An antibody at this site had to satisfy two kinds of chemistry at once. The target, a putative signal transduction protein from Planctomycetota, presented a mix of hydrophobic side chains and exposed backbone, flanked by charged groups that are costly to pull out of water without a partner. All structures and binding effects here were computed estimates and would need experimental confirmation.

Target sequence: MRKSVGELVKGRKTVIAKPGDSVLALCKRLRAANVGAAPVVKDGVLVGIFTERDLLKRVVAAGKNAKTLAVSKVMTKNPVTAIPRLTVLEGLGVMREHQCRHLPLVEDGKLLGIVSQRDIIHAILAMKEEEIEDLKQTLDLLPIEPGVG

Starting antibody Fv: VH: EVQLQESGPSLVKPSQTLSLTCSVTGDSFRAYLISWIRKFPGNKLEYMGYIYTKKLKGYHPSLKSRISITRDTSKNQYYLQLNSVTTEDTATYYCARDYGSYWGQGTSVTVSS VL: DIVLTQSPATLSVTPGDSVSLSCRASQSVSDYLHWYQQKSHESPRLLIKYASNLRSGIPSRFSGSGSGTDFTLSINSVETEDFGMYFCQQLYDSIPTFGGGTKLEIK

Predicted structure:
């Protein structure tokens, strides 16, 4: 069974940031939505991503004031993106190669959403659970030979 | 606006290696999915392969033994290498982004003695 | 491998006619099917994404339908600029493949 990263974001609202948003205000929005990252968009164009890792490394650990700091100062610029037709396994591969946990989805210059590593791992586990259940049903149809040790 | 431009030789001798370059402009994203596609004289299209990241790439099974697709992100260039060409490799070669959302103008390659 | 079979191979029509071009997949591709037009001396142009989504800038006389294995590209009232080759492409498999094409020509 094939599942794409685009299917994972279909119908979901995405927390989107502007470059001038304060880090603290964005963090409150991320908390309310229970997500770990927001794409940063300027004039309809994806310009960056702000993640929990950026918050840890570039704001908190750097001793900066999140209340007054603009997201553009601490975001990851030019993030790795994915097109929506990539499979969840391919998406996980991209995340592993680039050591990231979030991928903005872009097609024809348009931001479609953002997928997390958690989203992908959950989808893969669900697919594997379906495969195991299908195999169990197939095995239940096979005759069992008595006395085979 | 995204623009793609193919370049390379127009004539290659049989048994040689065909090498083509795709130059991409008009996009600031870190990684592009770039496809190589060719059109044979009979108006048939063949998807040859793609590259998305250093490790995420794929090749048409019929070409896998003799094709290589690579990239240089510092130059925003993508390369096609096709080894051991024959006259059956005569085609117009295109690079395209996102499996066909944007296409280059194409470059005509003849494989002949 | 997923094989895409396009029919007819050639379709001769008069401008103003409405036509349908068929693409059949050897196995289900869900809605992961794109349509392209290629005129003489031009690069292919993407018309329809994901079976039915008209790409921005493409005339509304073009439409797509179908899912699974059977897909149709429809042109309502063919114009002289529409003559050329039409290709379907599946994007379900890891290596996208093209159909053999349909040539739309003037009668």

Numbering is sequential along each chain. Antibody residues always carry VH or VL, and all others belong to the target. Each candidate was built on the best design so far, the working design, and compared with it.

The first candidate combined VH L33F with VL Y32G, D93A and S94K. VL Y32 had hydrogen-bonded to S4 and E7, and the VL D93 backbone to R85, while the other two only grazed the target. The result was a predicted loss, with no reliable bound arrangement. Stripping away the tyrosine ring may have contributed.

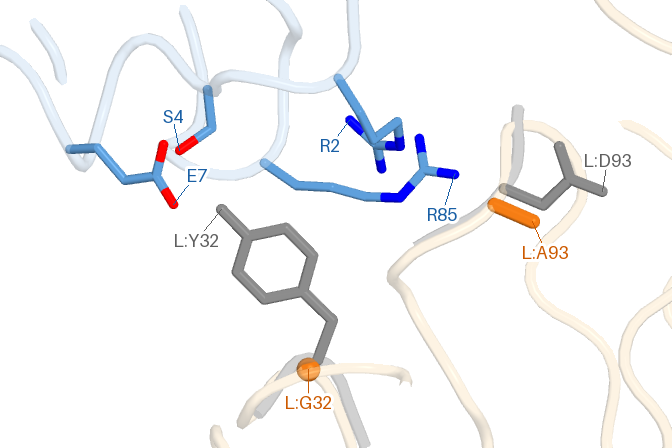
VL Y32G and D93A near R2, S4, E7 and R85, with old side chains gray, new ones orange and target residues blue. Throughout, dashed lines are the polar contacts of just the one model drawn; a bond that most other predictions lack is treated as absent in the text.

Next came VH Y52H and VL Y32W. The VH tyrosine had bonded to the T81 and A82 backbone and rested on L86 and V94; the VL tyrosine faced S4 and E7. A predicted gain made this the working design. Histidine kept the T81 bond and V94 contact, while tryptophan gave up the hydrogen bonds to lie against S4 and R85. Its broad ring may suit arginine's flat charged group.

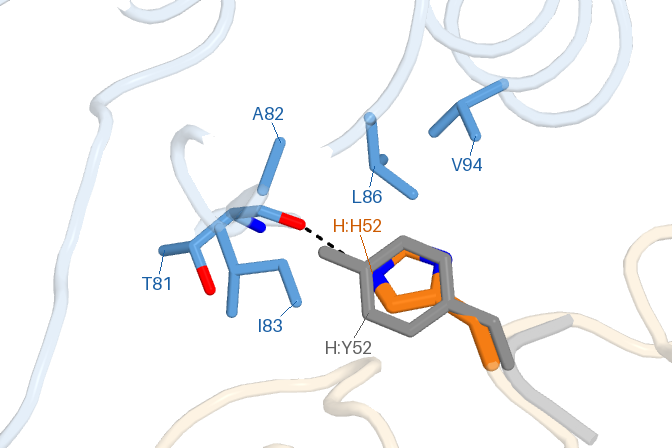
VH Y52H among T81, A82, I83, L86 and V94.

VH Y32N replaced a residue with no stable contact, and VH D98E lengthened one resting on I83. The pair brought a predicted gain and was kept. Asparagine hydrogen-bonded to T81, while glutamate added packing on E107 and a bond to the D108 backbone. Both plausibly placed a polar group where it could find a partner.

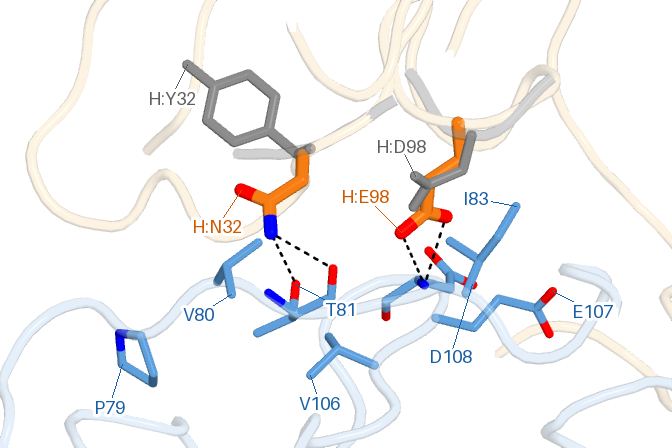
VH D98E and Y32N near T81, I83, E107 and D108.

VH R30P, A31L and K54E were tried with VL L91F. VH R30 had brushed N78 and T81, VH A31 had no lasting contact, the VH K54 backbone bonded to E97, and VL L91 leaned on R85. This predicted gain was also carried forward. Proline settled against N78 and P79, perhaps stiffening CDR-H1, and VL F91 added a backbone bond to R85. The E97 bond survived the charge reversal, as a backbone contact can.

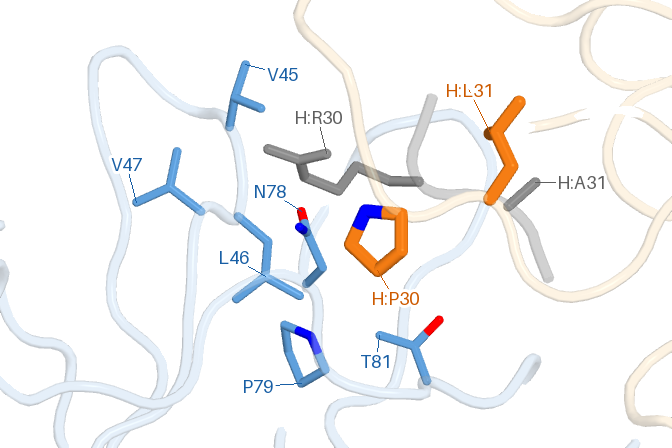
VH R30P and A31L near L46, N78, P79 and T81.

Two reversions followed, VH H52Y and E98D. Histidine had contacted T81, A82 and L86, and glutamate I83, E107 and D108. Together they produced a predicted loss. Tyrosine kept the T81 bond, but aspartate, one carbon shorter, seemed unable to reach the D108 backbone. The bonds from VH N32 to T81 and VH E54 to E97 also disappeared.

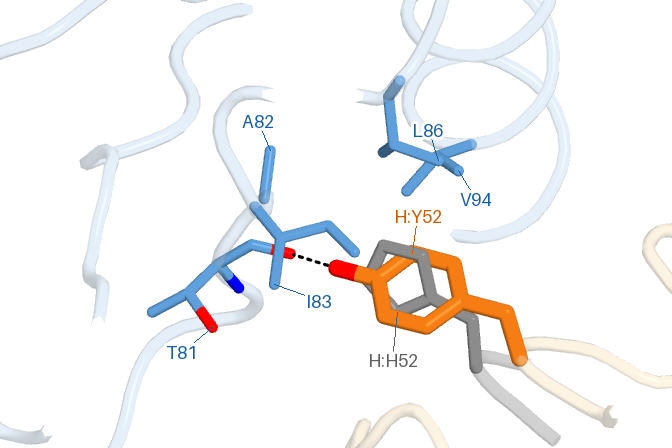
VH H52Y beside T81, A82, L86 and V94.

VH N32I and VL R55L put hydrocarbons in place of a hydrogen bond to T81 and a salt bridge with D108. A predicted loss followed. Neither new side chain held a contact, and VH E98 sat close to the like charge of D108. These spots probably needed polar partners.

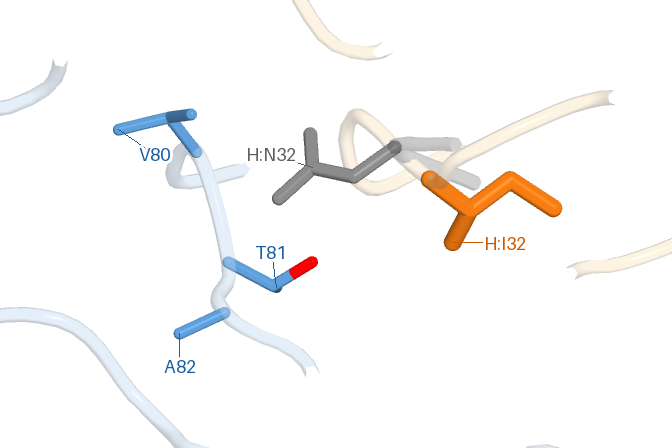
VH N32I near V80, T81 and A82.

Another candidate joined VH R97E and S101K with VL Y50V. VH R97 had no regular contact, VH S101 lay against D108, and VL Y50 packed on and bonded to E107. The predicted loss was large, and no dependable complex emerged. Adding an acid near this acidic patch, or removing the tyrosine, could have been responsible.

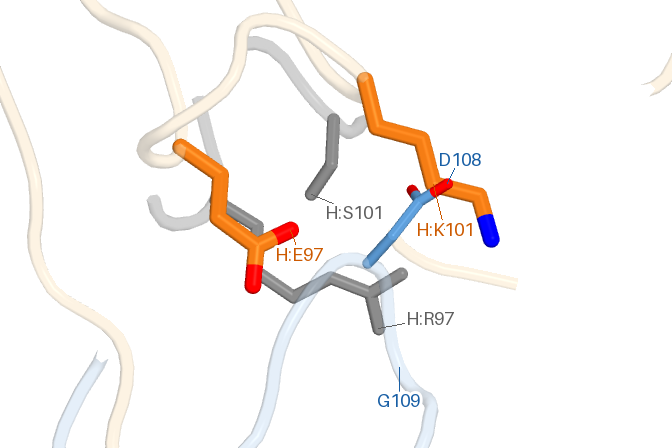
VH S101K and R97E near D108 and G109.

VH F29E and R97K altered a ring that skimmed L46 and an arginine without a steady partner. Predicted binding was essentially unchanged, so the working design stayed. Glutamate only brushed V106 and G109, lysine found no partner, and VH N32 lost its T81 bond. The phenylalanine had apparently been contributing little.

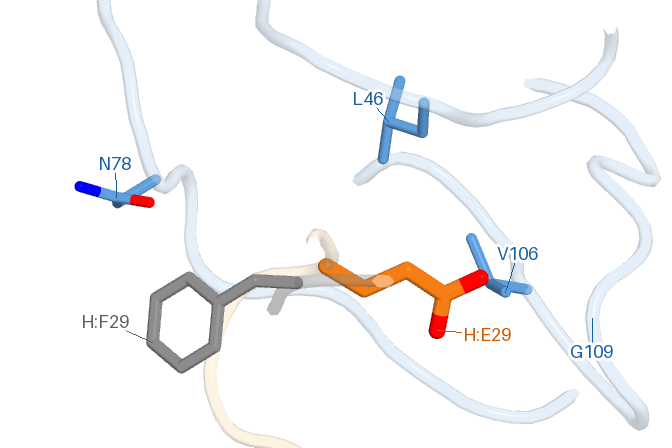
VH F29E near L46, N78, V106 and G109.

VH F29H changed that same ring, while VL F91W enlarged a residue that packed on R85 and bonded to it through the backbone. This gave a predicted loss. Histidine rested on G109, tryptophan kept both R85 interactions, and VL K49 gained a salt bridge with E107, so the contacts left the loss unexplained.

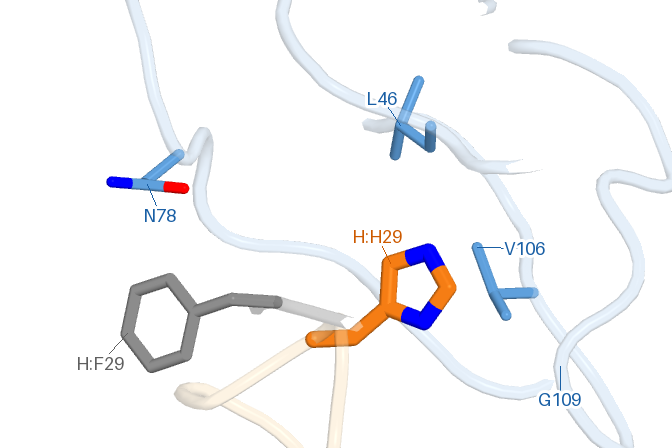
VH F29H near L46, N78, V106 and G109.

VH P30I and VL Y50I replaced the proline on N78 and P79 and the tyrosine bonded to E107. The outcome was a predicted loss. VH I30 made no lasting contact, and VL I50 scarcely reached E107. Isoleucine presumably could supply neither proline's constrained shape nor tyrosine's hydroxyl.

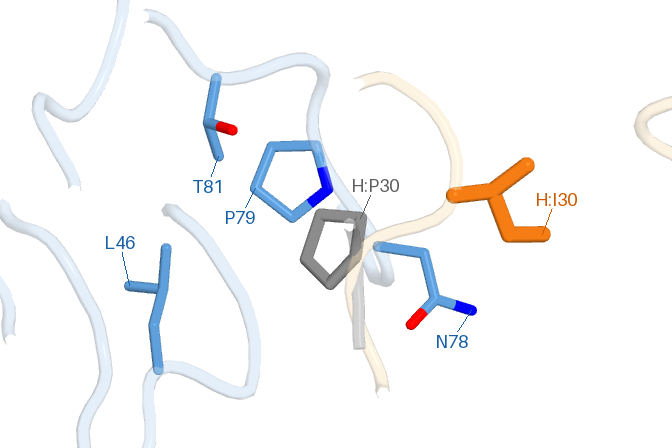
VH P30I near L46, N78, P79 and T81.

VH F29L revisited the loose contact with L46, alongside VL D31S and P96A, where neither old residue engaged the target. With a predicted gain, this became the working design. Leucine packed against L46, perhaps fitting better than a flat ring. The VL replacements still made no steady contact but may have acted indirectly, and a few contacts elsewhere faded, so the credit could not be assigned.

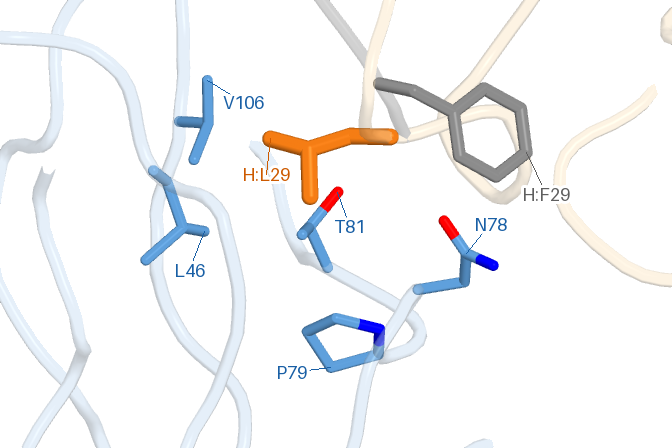
VH F29L near L46, N78, T81 and V106.

VH L29Y and L56G were then paired with VL S94L. The leucines had packed on L46 and E90 respectively, and the serine grazed R85. A large predicted loss resulted, without a trustworthy binding geometry. Tyrosine may have crowded its site, while glycine left no side chain to pack.

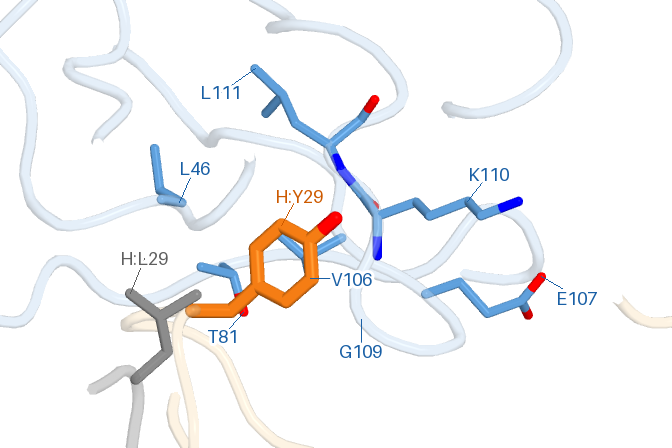
VH L29Y, laid onto the earlier design's pose, near L46, T81 and V106.

VH S28L, VH E98R and VL Y92L changed residues bonded to the L46 backbone, the D108 backbone, and R2 and R85, respectively. The predicted loss was severe, and the model could not place the antibody with confidence. Arginine might seem a natural partner for E107 and D108, but it probably could not take over glutamate's role of accepting a backbone hydrogen bond.

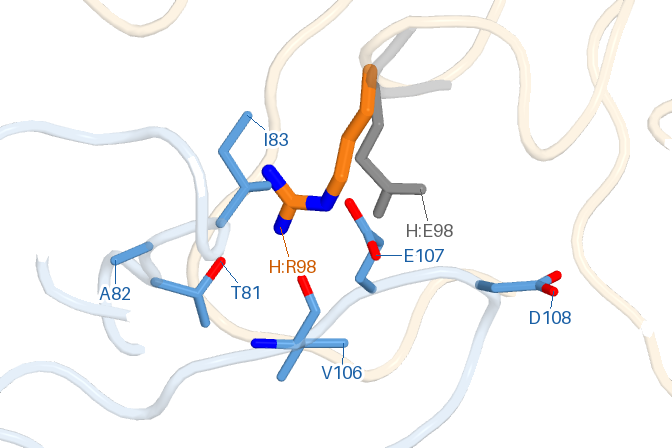
VH E98R, laid onto the earlier design's pose, near I83, E107 and D108.

VH P30R and H52Y came with VL F91L and D93E. Proline had touched N78, histidine T81 and L86, and both VL residues R85. This was a large predicted loss. The new residues all made contacts, but VL L91 lacked the backbone bond to R85, VH T53 left V94, and VH E54 and K55 released E97. The returning tyrosine may have shifted CDR-H2, since the VH T53 and E54 contacts also vanished in the earlier reversion.

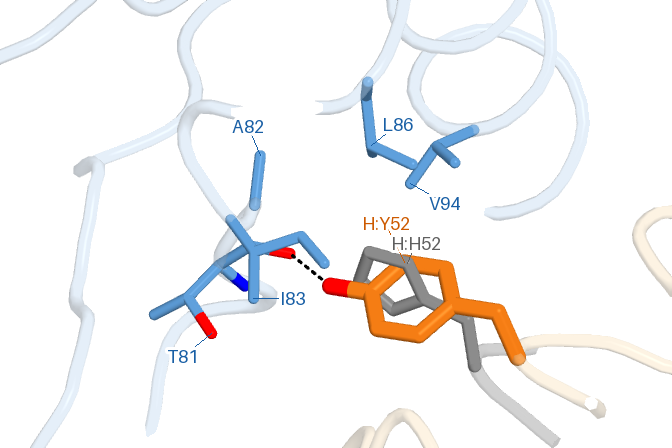
VH H52Y among T81, A82, L86 and V94.

VH S28R, E98D and S101D were combined with VL R55K. VH S28 had bonded to the L46 backbone, and the other three all contacted D108. The set yielded a predicted loss. Lysine preserved the salt bridge, but VH R28 lost the L46 bond and VH D98 the D108 bond. VH D101 bonded to the D108 backbone, probably at the price of bringing two acids together.

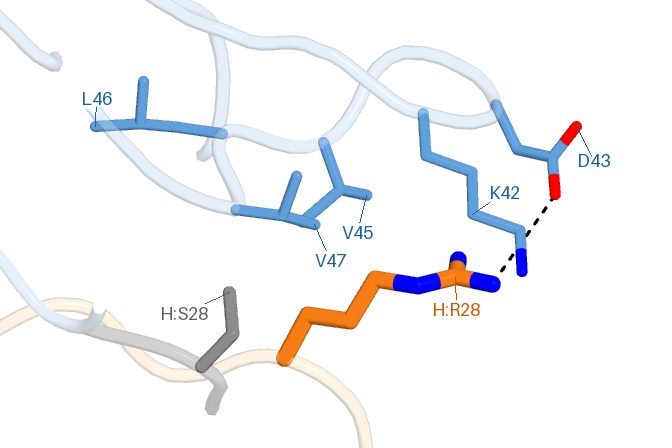
VH S28R near K42, V45, L46 and V47.

VH E98D and VL D93E preserved charge but changed length, at residues that had respectively spanned I83, E107 and D108 and brushed R85. Even this gave a predicted loss. VH D98 retained only I83, and VL E93 merely skimmed R2 and R85. Reach at VH position 98 again seemed the likeliest cause.

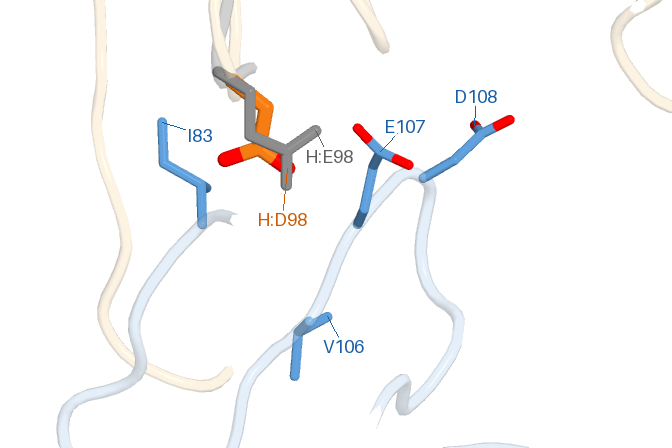
VH E98D near I83, V106, E107 and D108.

VH L31I and VL S94T introduced branching next to the backbone. The leucine had by now packed on V80 and paired its backbone with that of T81, while the serine grazed R85. The prediction showed no appreciable change, and the working design stood. Isoleucine extended the backbone pairing to P79 and threonine bonded to R85, perhaps only replacing bonds to water.

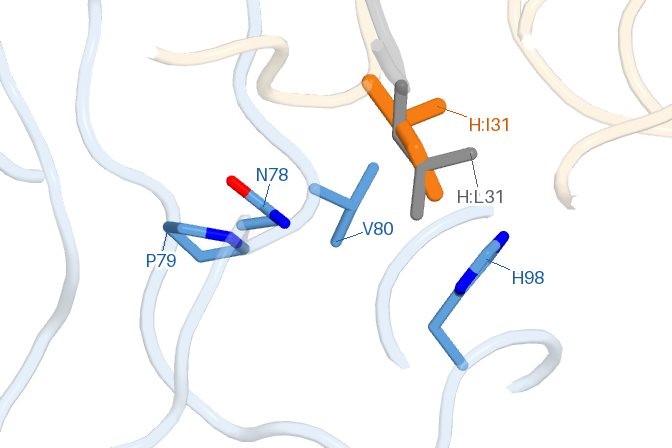
VH L31I near N78, P79, V80 and H98.

The best design overall therefore carried VH F29L, R30P, A31L, Y32N, Y52H, K54E and D98E, with VL D31S, Y32W, L91F and P96A. It had a confidently modelled interface and a large predicted gain over the start.

Final sequence: VH: EVQLQESGPSLVKPSQTLSLTCSVTGDSLPLNLISWIRKFPGNKLEYMGYIHTEKLKGYHPSLKSRISITRDTSKNQYYLQLNSVTTEDTATYYCAREYGSYWGQGTSVTVSS VL: DIVLTQSPATLSVTPGDSVSLSCRASQSVSSWLHWYQQKSHESPRLLIKYASNLRSGIPSRFSGSGSGTDFTLSINSVETEDFGMYFCQQFYDSIATFGGGTKLEIK

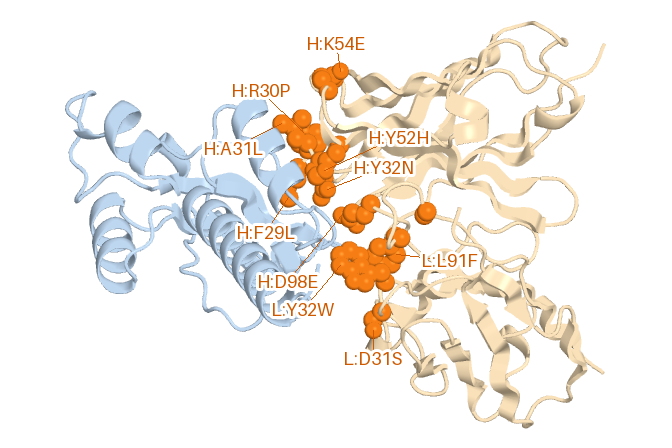
The final complex, with the target pale blue, the antibody pale orange and side chains that differ from the start as orange spheres.

For this target, the predictions favored a CDR-H1 fitted closely to L46 and the N78 to T81 loop: serine at VH 28, leucine at VH 29, proline at VH 30, a branched hydrocarbon at VH 31 and asparagine at VH 32. They favored histidine at VH 52, with the CDR-H2 backbone free to bond to E97, and aromatics at VH 99, VL 32 and VL 91 around R85. At E107 and D108, they favored the reach of VH E98, the hydroxyl of VL Y50 and positive charges at VL 49 and 55.

They weighed against shortening or reversing the charge of VH E98, restoring tyrosine at VH 52, adding further acids near D108 and trading polar partners for hydrocarbons. Because replacements always came in groups, these preferences remain inferences, best supported where a pattern recurred.